The target is the serine-protein kinase RsbW from Eubacterium, possibly just one domain of it.

Target sequence: MSEMSCSTCRSLQGETVHISLPSLPQFVSLARLTVASVGNIVGFSIDVVEDLKVAVSEACTNALRHGCSSEQCYDLYYQLDQDKLTIRVEDSGEGYEPESISEPELPGNQAGGFGLFIIKSLMDEVEIVSNKGMGTSITMVKYLRT

Starting binder sequence: QRRVFRYRPPPSLEAYREQFADLARAFARAVSARDPDGVADLLEAFAKLLDPLADPDDPDYDPEALELALSDFEEMQRVLPEIRAQQ

Every structure and binding outcome here is computed, and none has been checked by experiment.

## Positions 5 and 24

What happens when the binder takes F to M at position 5 and A to V at position 24? The mutant is predicted to bind far more weakly than the starting design, which remains the baseline. Binder F5 makes a backbone hydrogen bond to target I128, while A24, in the first helix, nestles against target F117, I118 and L122. Valine might crowd that patch, but the model cannot place the mutant reliably enough to tell.

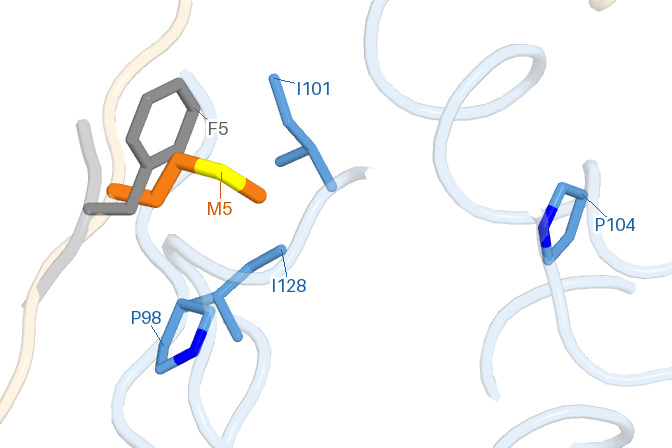
F to M at position 5 near target P98, I101, P104 and I128, with the old side chain gray, the new orange and target residues blue. Here and below, any dashes link polar atoms that lie close in one sampled model; the text counts only contacts that most of the models share.

## Positions 25 and 46

How does the binder fare with R to Y at position 25 and F to V at position 46? The predicted loss is large. Binder R25 forms a salt bridge with target D51 and touches L122, and F46, in the second helix, leans on target F117. The mutant's placement is uncertain, but losing either the charge or the ring could matter.

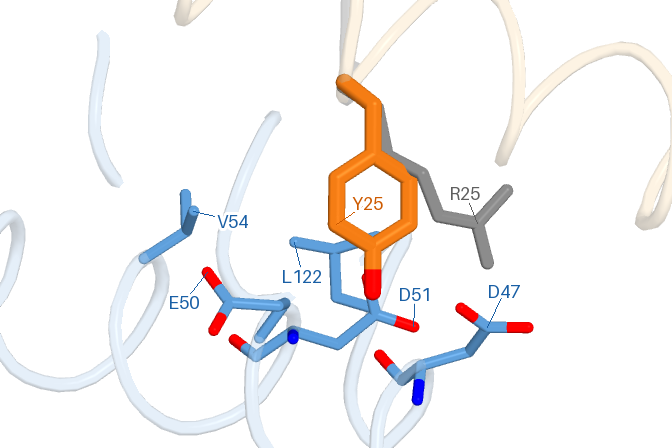
R to Y at position 25, overlaid on the baseline pose, near target D51, V54 and L122.

## Positions 6 and 21

What about R to Y at position 6 with A to S at position 21? This pair is computed to be strongly unfavorable, with no dependable bound structure. The binder's strand residue R6 forms a salt bridge with target E127, which tyrosine cannot do. Binder A21 only grazes target S121 and L122.

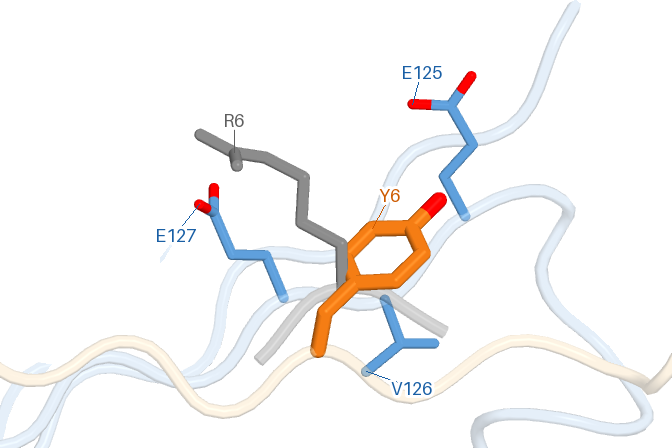
R to Y at position 6 beside target E125, V126 and E127.

## Positions 6 and 82

What follows from R to H at position 6 and E to D at position 82? The mutant is less likely to bind, by the model, and its pose is unresolved. Histidine is shorter than arginine and mostly neutral, so probably a poor partner for target E127. Binder E82 only brushes target Q110 and A111.

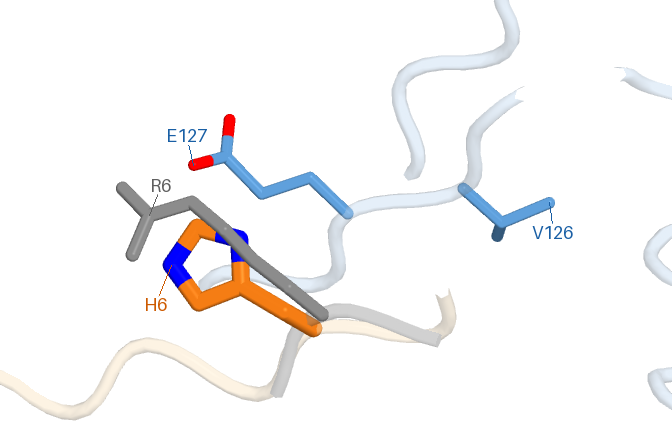
R to H at position 6 beside target V126 and E127.

## Positions 17 and 79

How do R to H at position 17 and V to I at position 79 affect the complex? They are predicted to destabilize it greatly. In the baseline, binder R17 pairs with target D124, and V79, in the third helix, rests on target F114. Without a trustworthy mutant structure, the cause stays open.

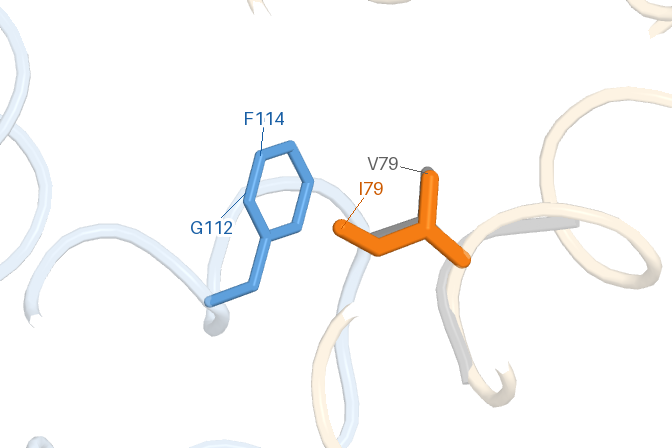
V to I at position 79, overlaid on the baseline pose, near target G112 and F114.

## Positions 25 and 71

What if R to Y at position 25 comes with S to D at position 71? Much weaker binding is predicted, and the pose is uncertain. Binder S71 has no lasting contact with the target. Both mutants with Y25 fare badly, which suggests that the salt bridge to target D51 matters, though neither isolates it.

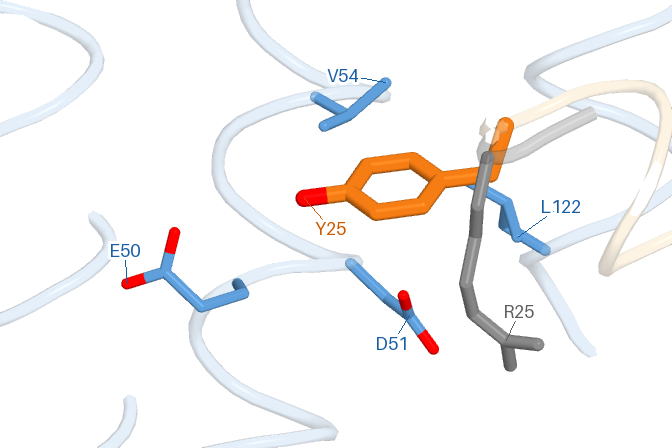
R to Y at position 25, overlaid on the baseline pose, near target E50, D51 and L122.

## Positions 68 and 72

What do L to Y at position 68 and D to W at position 72 do? They bring a predicted loss, with no reliable placement. Binder L68 makes no regular target contact, but D72 lies against target F117 and forms a salt bridge with K120. Tryptophan adds bulk and gives up that charge, a plausible cost.

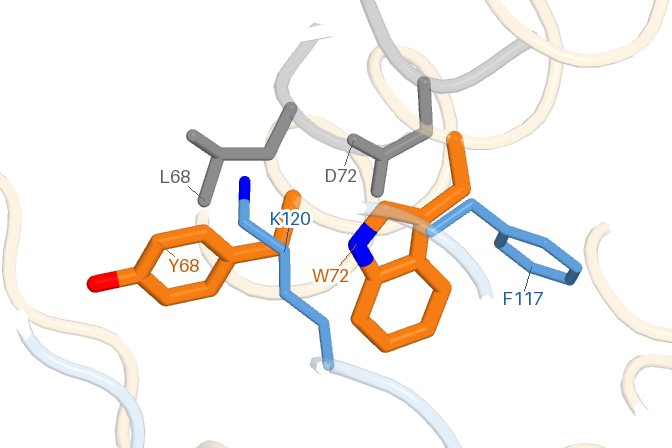
D to W at position 72 and L to Y at position 68, with target F117 and K120.

## Positions 1 and 21

How does the model treat Q to N at position 1 with A to N at position 21? It finds the mutant far less likely to bind and settles on no pose. Binder Q1 only skims target N131, and A21 skims target S121 and L122. Such light contacts do not explain the drop.

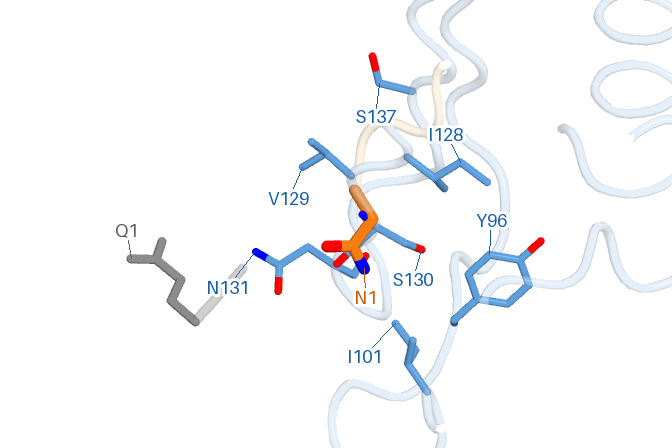
Q to N at position 1, overlaid on the baseline pose, near target V129, S130 and N131.

## Positions 24 and 27

What comes of A to S at position 24 and F to I at position 27? The pair is computed to be unfavorable, and its bound geometry is unclear. Serine brings a hydroxyl to the spot facing target F117, I118 and L122, which may suit those greasy residues poorly. Binder F27 has only a glancing contact with target F117.

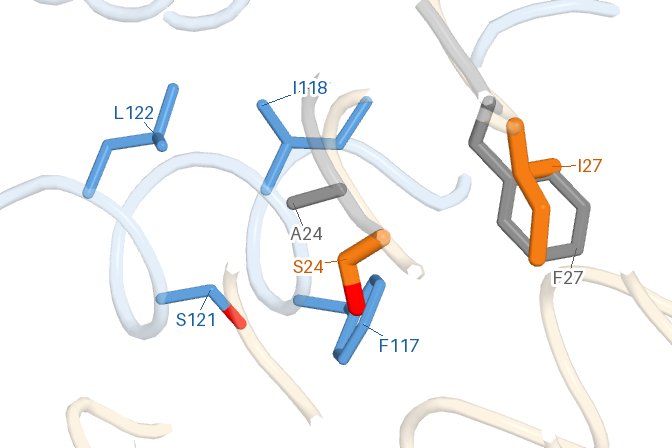
A to S at position 24 and F to I at position 27, overlaid on the baseline pose, near target F117, I118 and L122.

## Positions 3 and 46

Where do R to A at position 3 and F to D at position 46 lead? To a large predicted loss, with the pose in doubt. Binder R3 bonds to target S130 through its backbone, which alanine could also do. The likelier culprit is aspartate, which replaces a hydrophobic neighbor of target F117 with a charge.

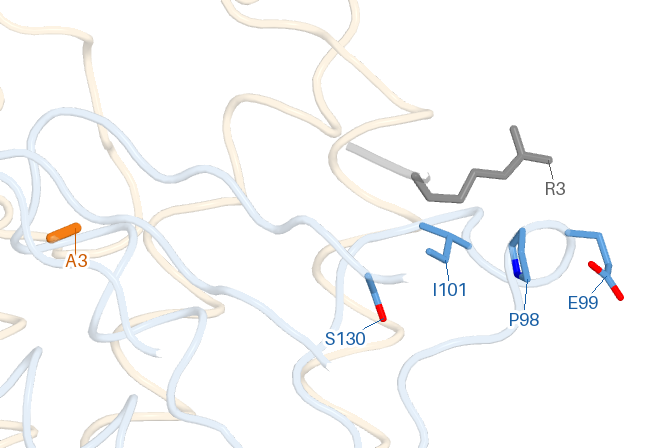
R to A at position 3, overlaid on the baseline pose, near target E99, I101 and S130.

## Positions 6 and 20

What is the effect of R to N at position 6 and F to V at position 20? The mutant is predicted to bind more weakly, in no well-defined position. Binder F20 lightly touches target F117 and S121. Tyrosine, histidine and asparagine at position 6 have all accompanied losses, consistent with target E127 preferring a positive partner, although each came with another substitution.

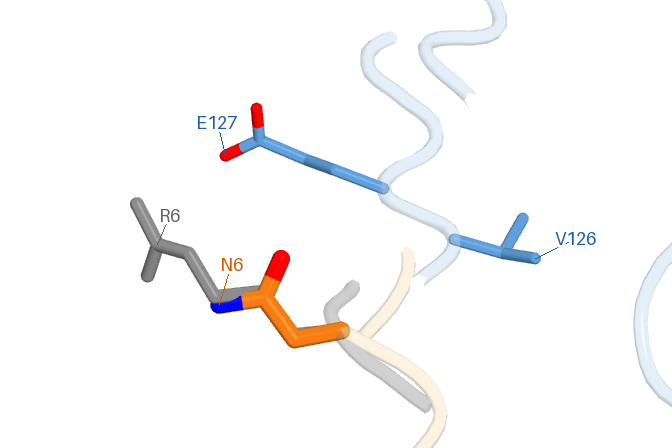
R to N at position 6 beside target V126 and E127.

## Positions 7 and 23

What about Y to D at position 7 with L to I at position 23? These are predicted to destabilize the complex severely, leaving no credible pose. Binder Y7 lies along target K120 and makes a backbone hydrogen bond to V126, while L23 grazes target F117. Aspartate lacks the ring and is a poor strand former, either of which could contribute.

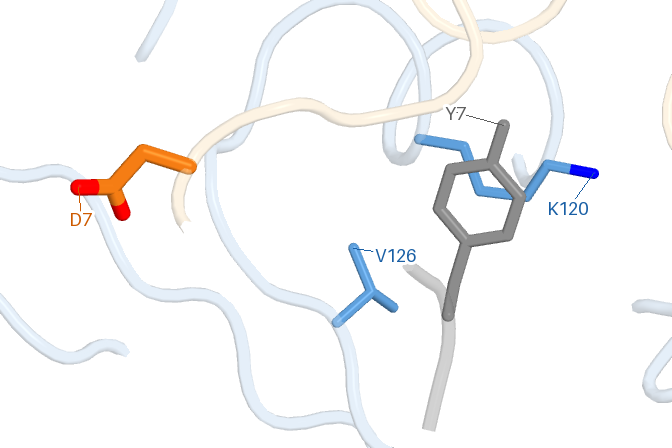
Y to D at position 7, overlaid on the baseline pose, near target K120 and V126.

## Positions 3 and 31

How does the binder fare with R to H at position 3 and V to K at position 31? It is predicted to bind more tightly, and this mutant becomes the baseline. Binder H3 keeps the backbone bond to target S130. K31 touches target F114, as valine did, and adds a salt bridge to target E58, while binder A24 loses contact with target F117. The new charge pair is a plausible source of the gain, though the substitutions are not separated.

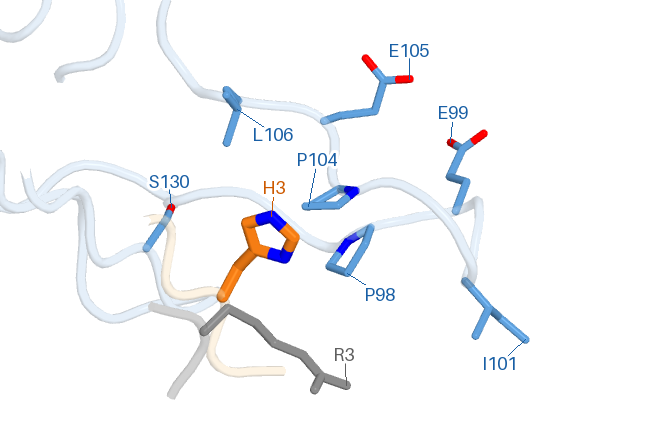
R to H at position 3 near target E99, I101 and S130.

## Positions 17 and 75

What happens with R to A at position 17 and E to D at position 75? Predicted binding is about the same, so the baseline stays. Alanine gives up the salt bridge to target D124, suggesting that it is dispensable. Binder E75 brushed target G108 and G113, whereas D75 sits near the like-charged target E105. Binder R2 also gains contact with target N131.

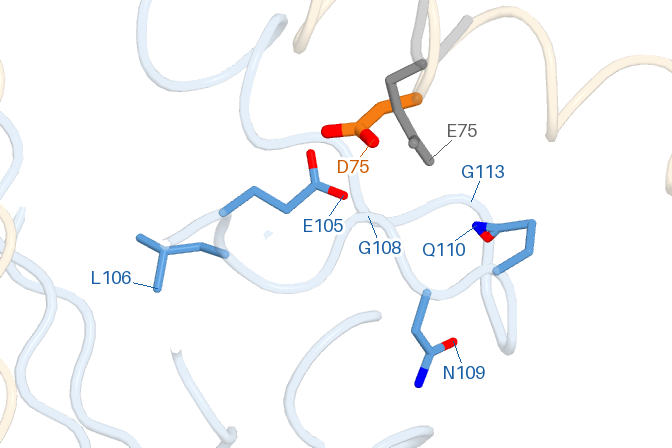
E to D at position 75 near target E105, G108 and G113.

## Positions 5 and 46

What do F to L at position 5 and F to L at position 46 change? The computed outcome is essentially unchanged, and neither is kept. Binder L5 retains the contact and backbone bond with target I128 and reaches P107, while L46 still meets target F117. Among other shifts, binder F27 gains target I118 and K31 loses target F114. Neither position seems to require an aromatic ring.

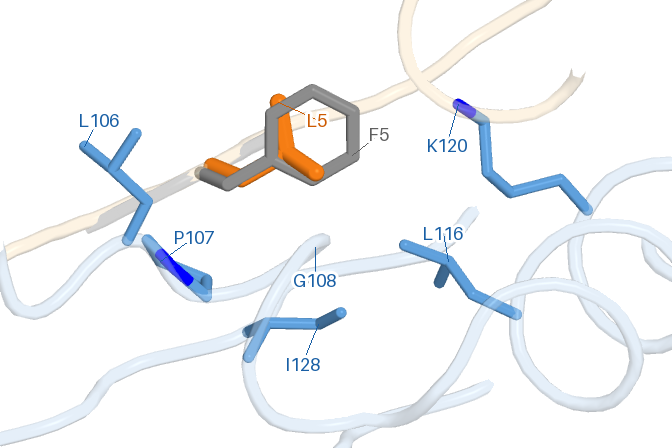
F to L at position 5 near target P107, L116 and I128.

## Positions 23 and 72

What results from L to I at position 23 and D to A at position 72? The pair is computed to be highly unfavorable. Binder A72 touches target F114 and F117 but cannot pair with K120, and I23 loses its light touch on target F117. The binder shifts, breaking the bridge from its K31 to target E58 and pulling its A24 and R25 off target L122. Losing the acid may remove an anchor, as with tryptophan, but I23 also appeared in an earlier loss.

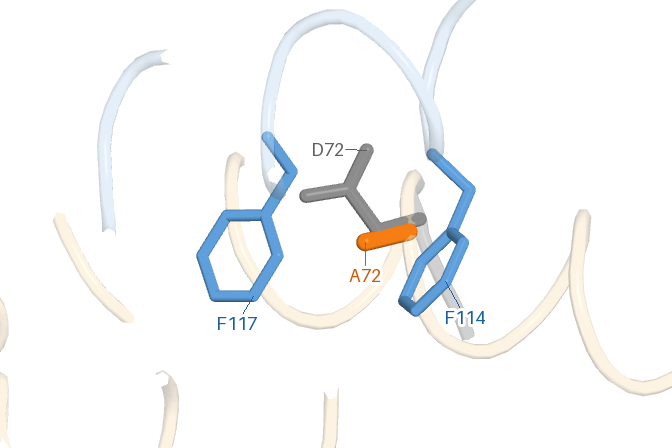
D to A at position 72 near target F114 and F117, with the old binder overlaid on the new pose.

## Positions 2 and 71

What about R to Q at position 2 with S to A at position 71? This is a predicted gain, and both join the baseline. Binder R2 touched target V129, and Q2 touches both V129 and N131. Position 71 stays clear of the target, although alanine may steady the third helix. Either could be responsible.

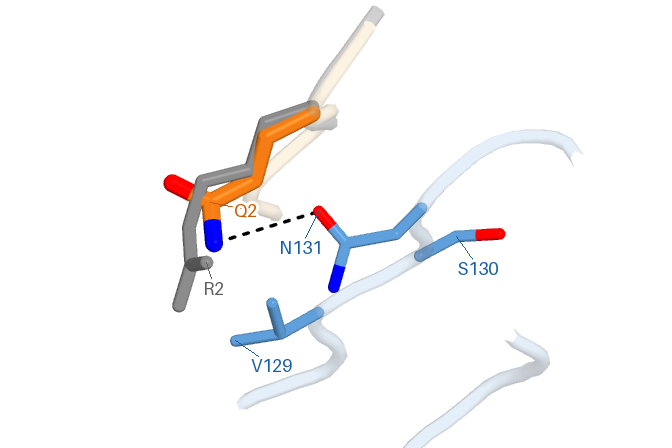
R to Q at position 2 beside target V129, S130 and N131.

## Positions 28 and 79

How do A to R at position 28 and V to F at position 79 fare? The mutant is predicted to bind more weakly and is set aside. Binder A28 grazed target V54 and I118, whereas R28 presses against V54, hydrogen-bonds to its backbone and pairs with target E58. F79 extends valine's contact with target F114 to G112 and G113. These added contacts do not explain the loss, though crowding would also fit the result with isoleucine at position 79.

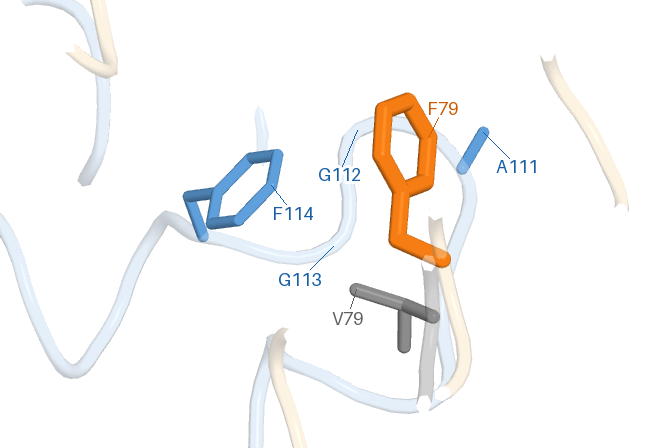
V to F at position 79 near target G112, G113 and F114.

## Positions 52 and 73

What follows from P to E at position 52 and F to H at position 73? They are predicted to stabilize the complex greatly, and both are kept. Neither binder position contacts the target consistently, before or after. Elsewhere, binder F5 gains target L116 and R25 loses target L122. These small changes do not account for the gain, which may arise indirectly through the binder's second and third helices.

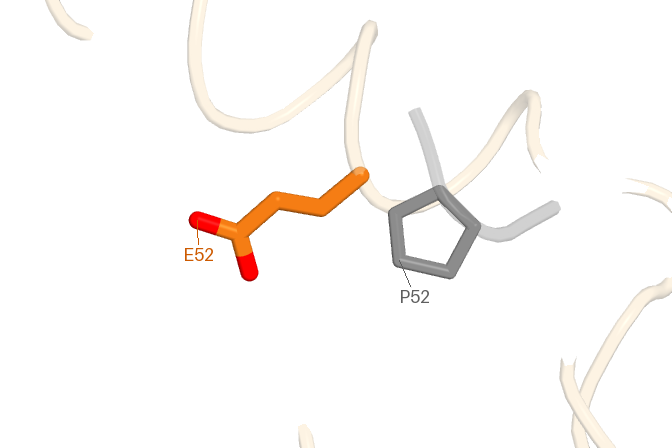
P to E at position 52, with no target residue near enough to draw.

## What the predictions favor

That mutant is the best overall, predicted to bind far more tightly than the start, with a confidently modelled interface. It carries Q2, H3, K31, E52, A71 and H73.

Final binder sequence: QQHVFRYRPPPSLEAYREQFADLARAFARAKSARDPDGVADLLEAFAKLLDELADPDDPDYDPEALELALADHEEMQRVLPEIRAQQ

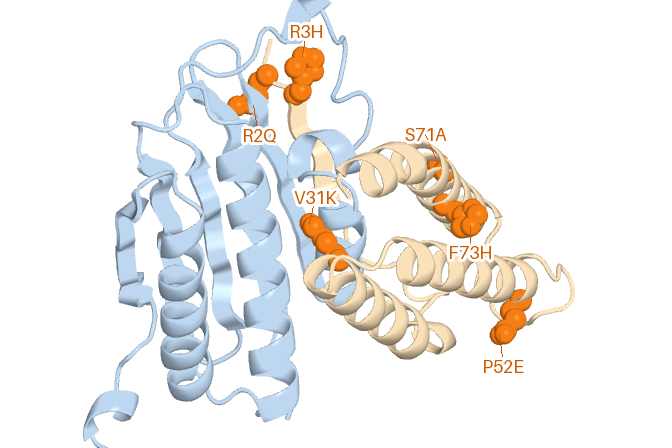
The final complex, with the target pale blue, the binder pale orange and side chains that differ from the start as orange spheres.

The predictions favor a binder strand whose positions 3, 5 and 7 make backbone bonds to target S130, I128 and V126, with F or L at position 5 and the tyrosine at 7 retained. They also favor hydrophobic cover for target F114, F117, I118 and L122, supplied by binder F20, L23, A24, F27, V39, L43, F46, M76, V79 and I83. Leucine appears acceptable at position 46, while positions 24 and 79 seem best left as alanine and valine.

Around that patch, the favored designs match charges: binder R6 with target E127, R8 with E125, R25 with D51, K31 with E58, and D72 with K120. The bridge from binder R17 to target D124 looks optional.

Since substitutions always came in pairs, these preferences are inferences. The predictions argue against neutralizing binder positions 6, 25 or 72, putting polar side chains at 24 or 46, or enlarging 28 and 79 together simply to add contacts.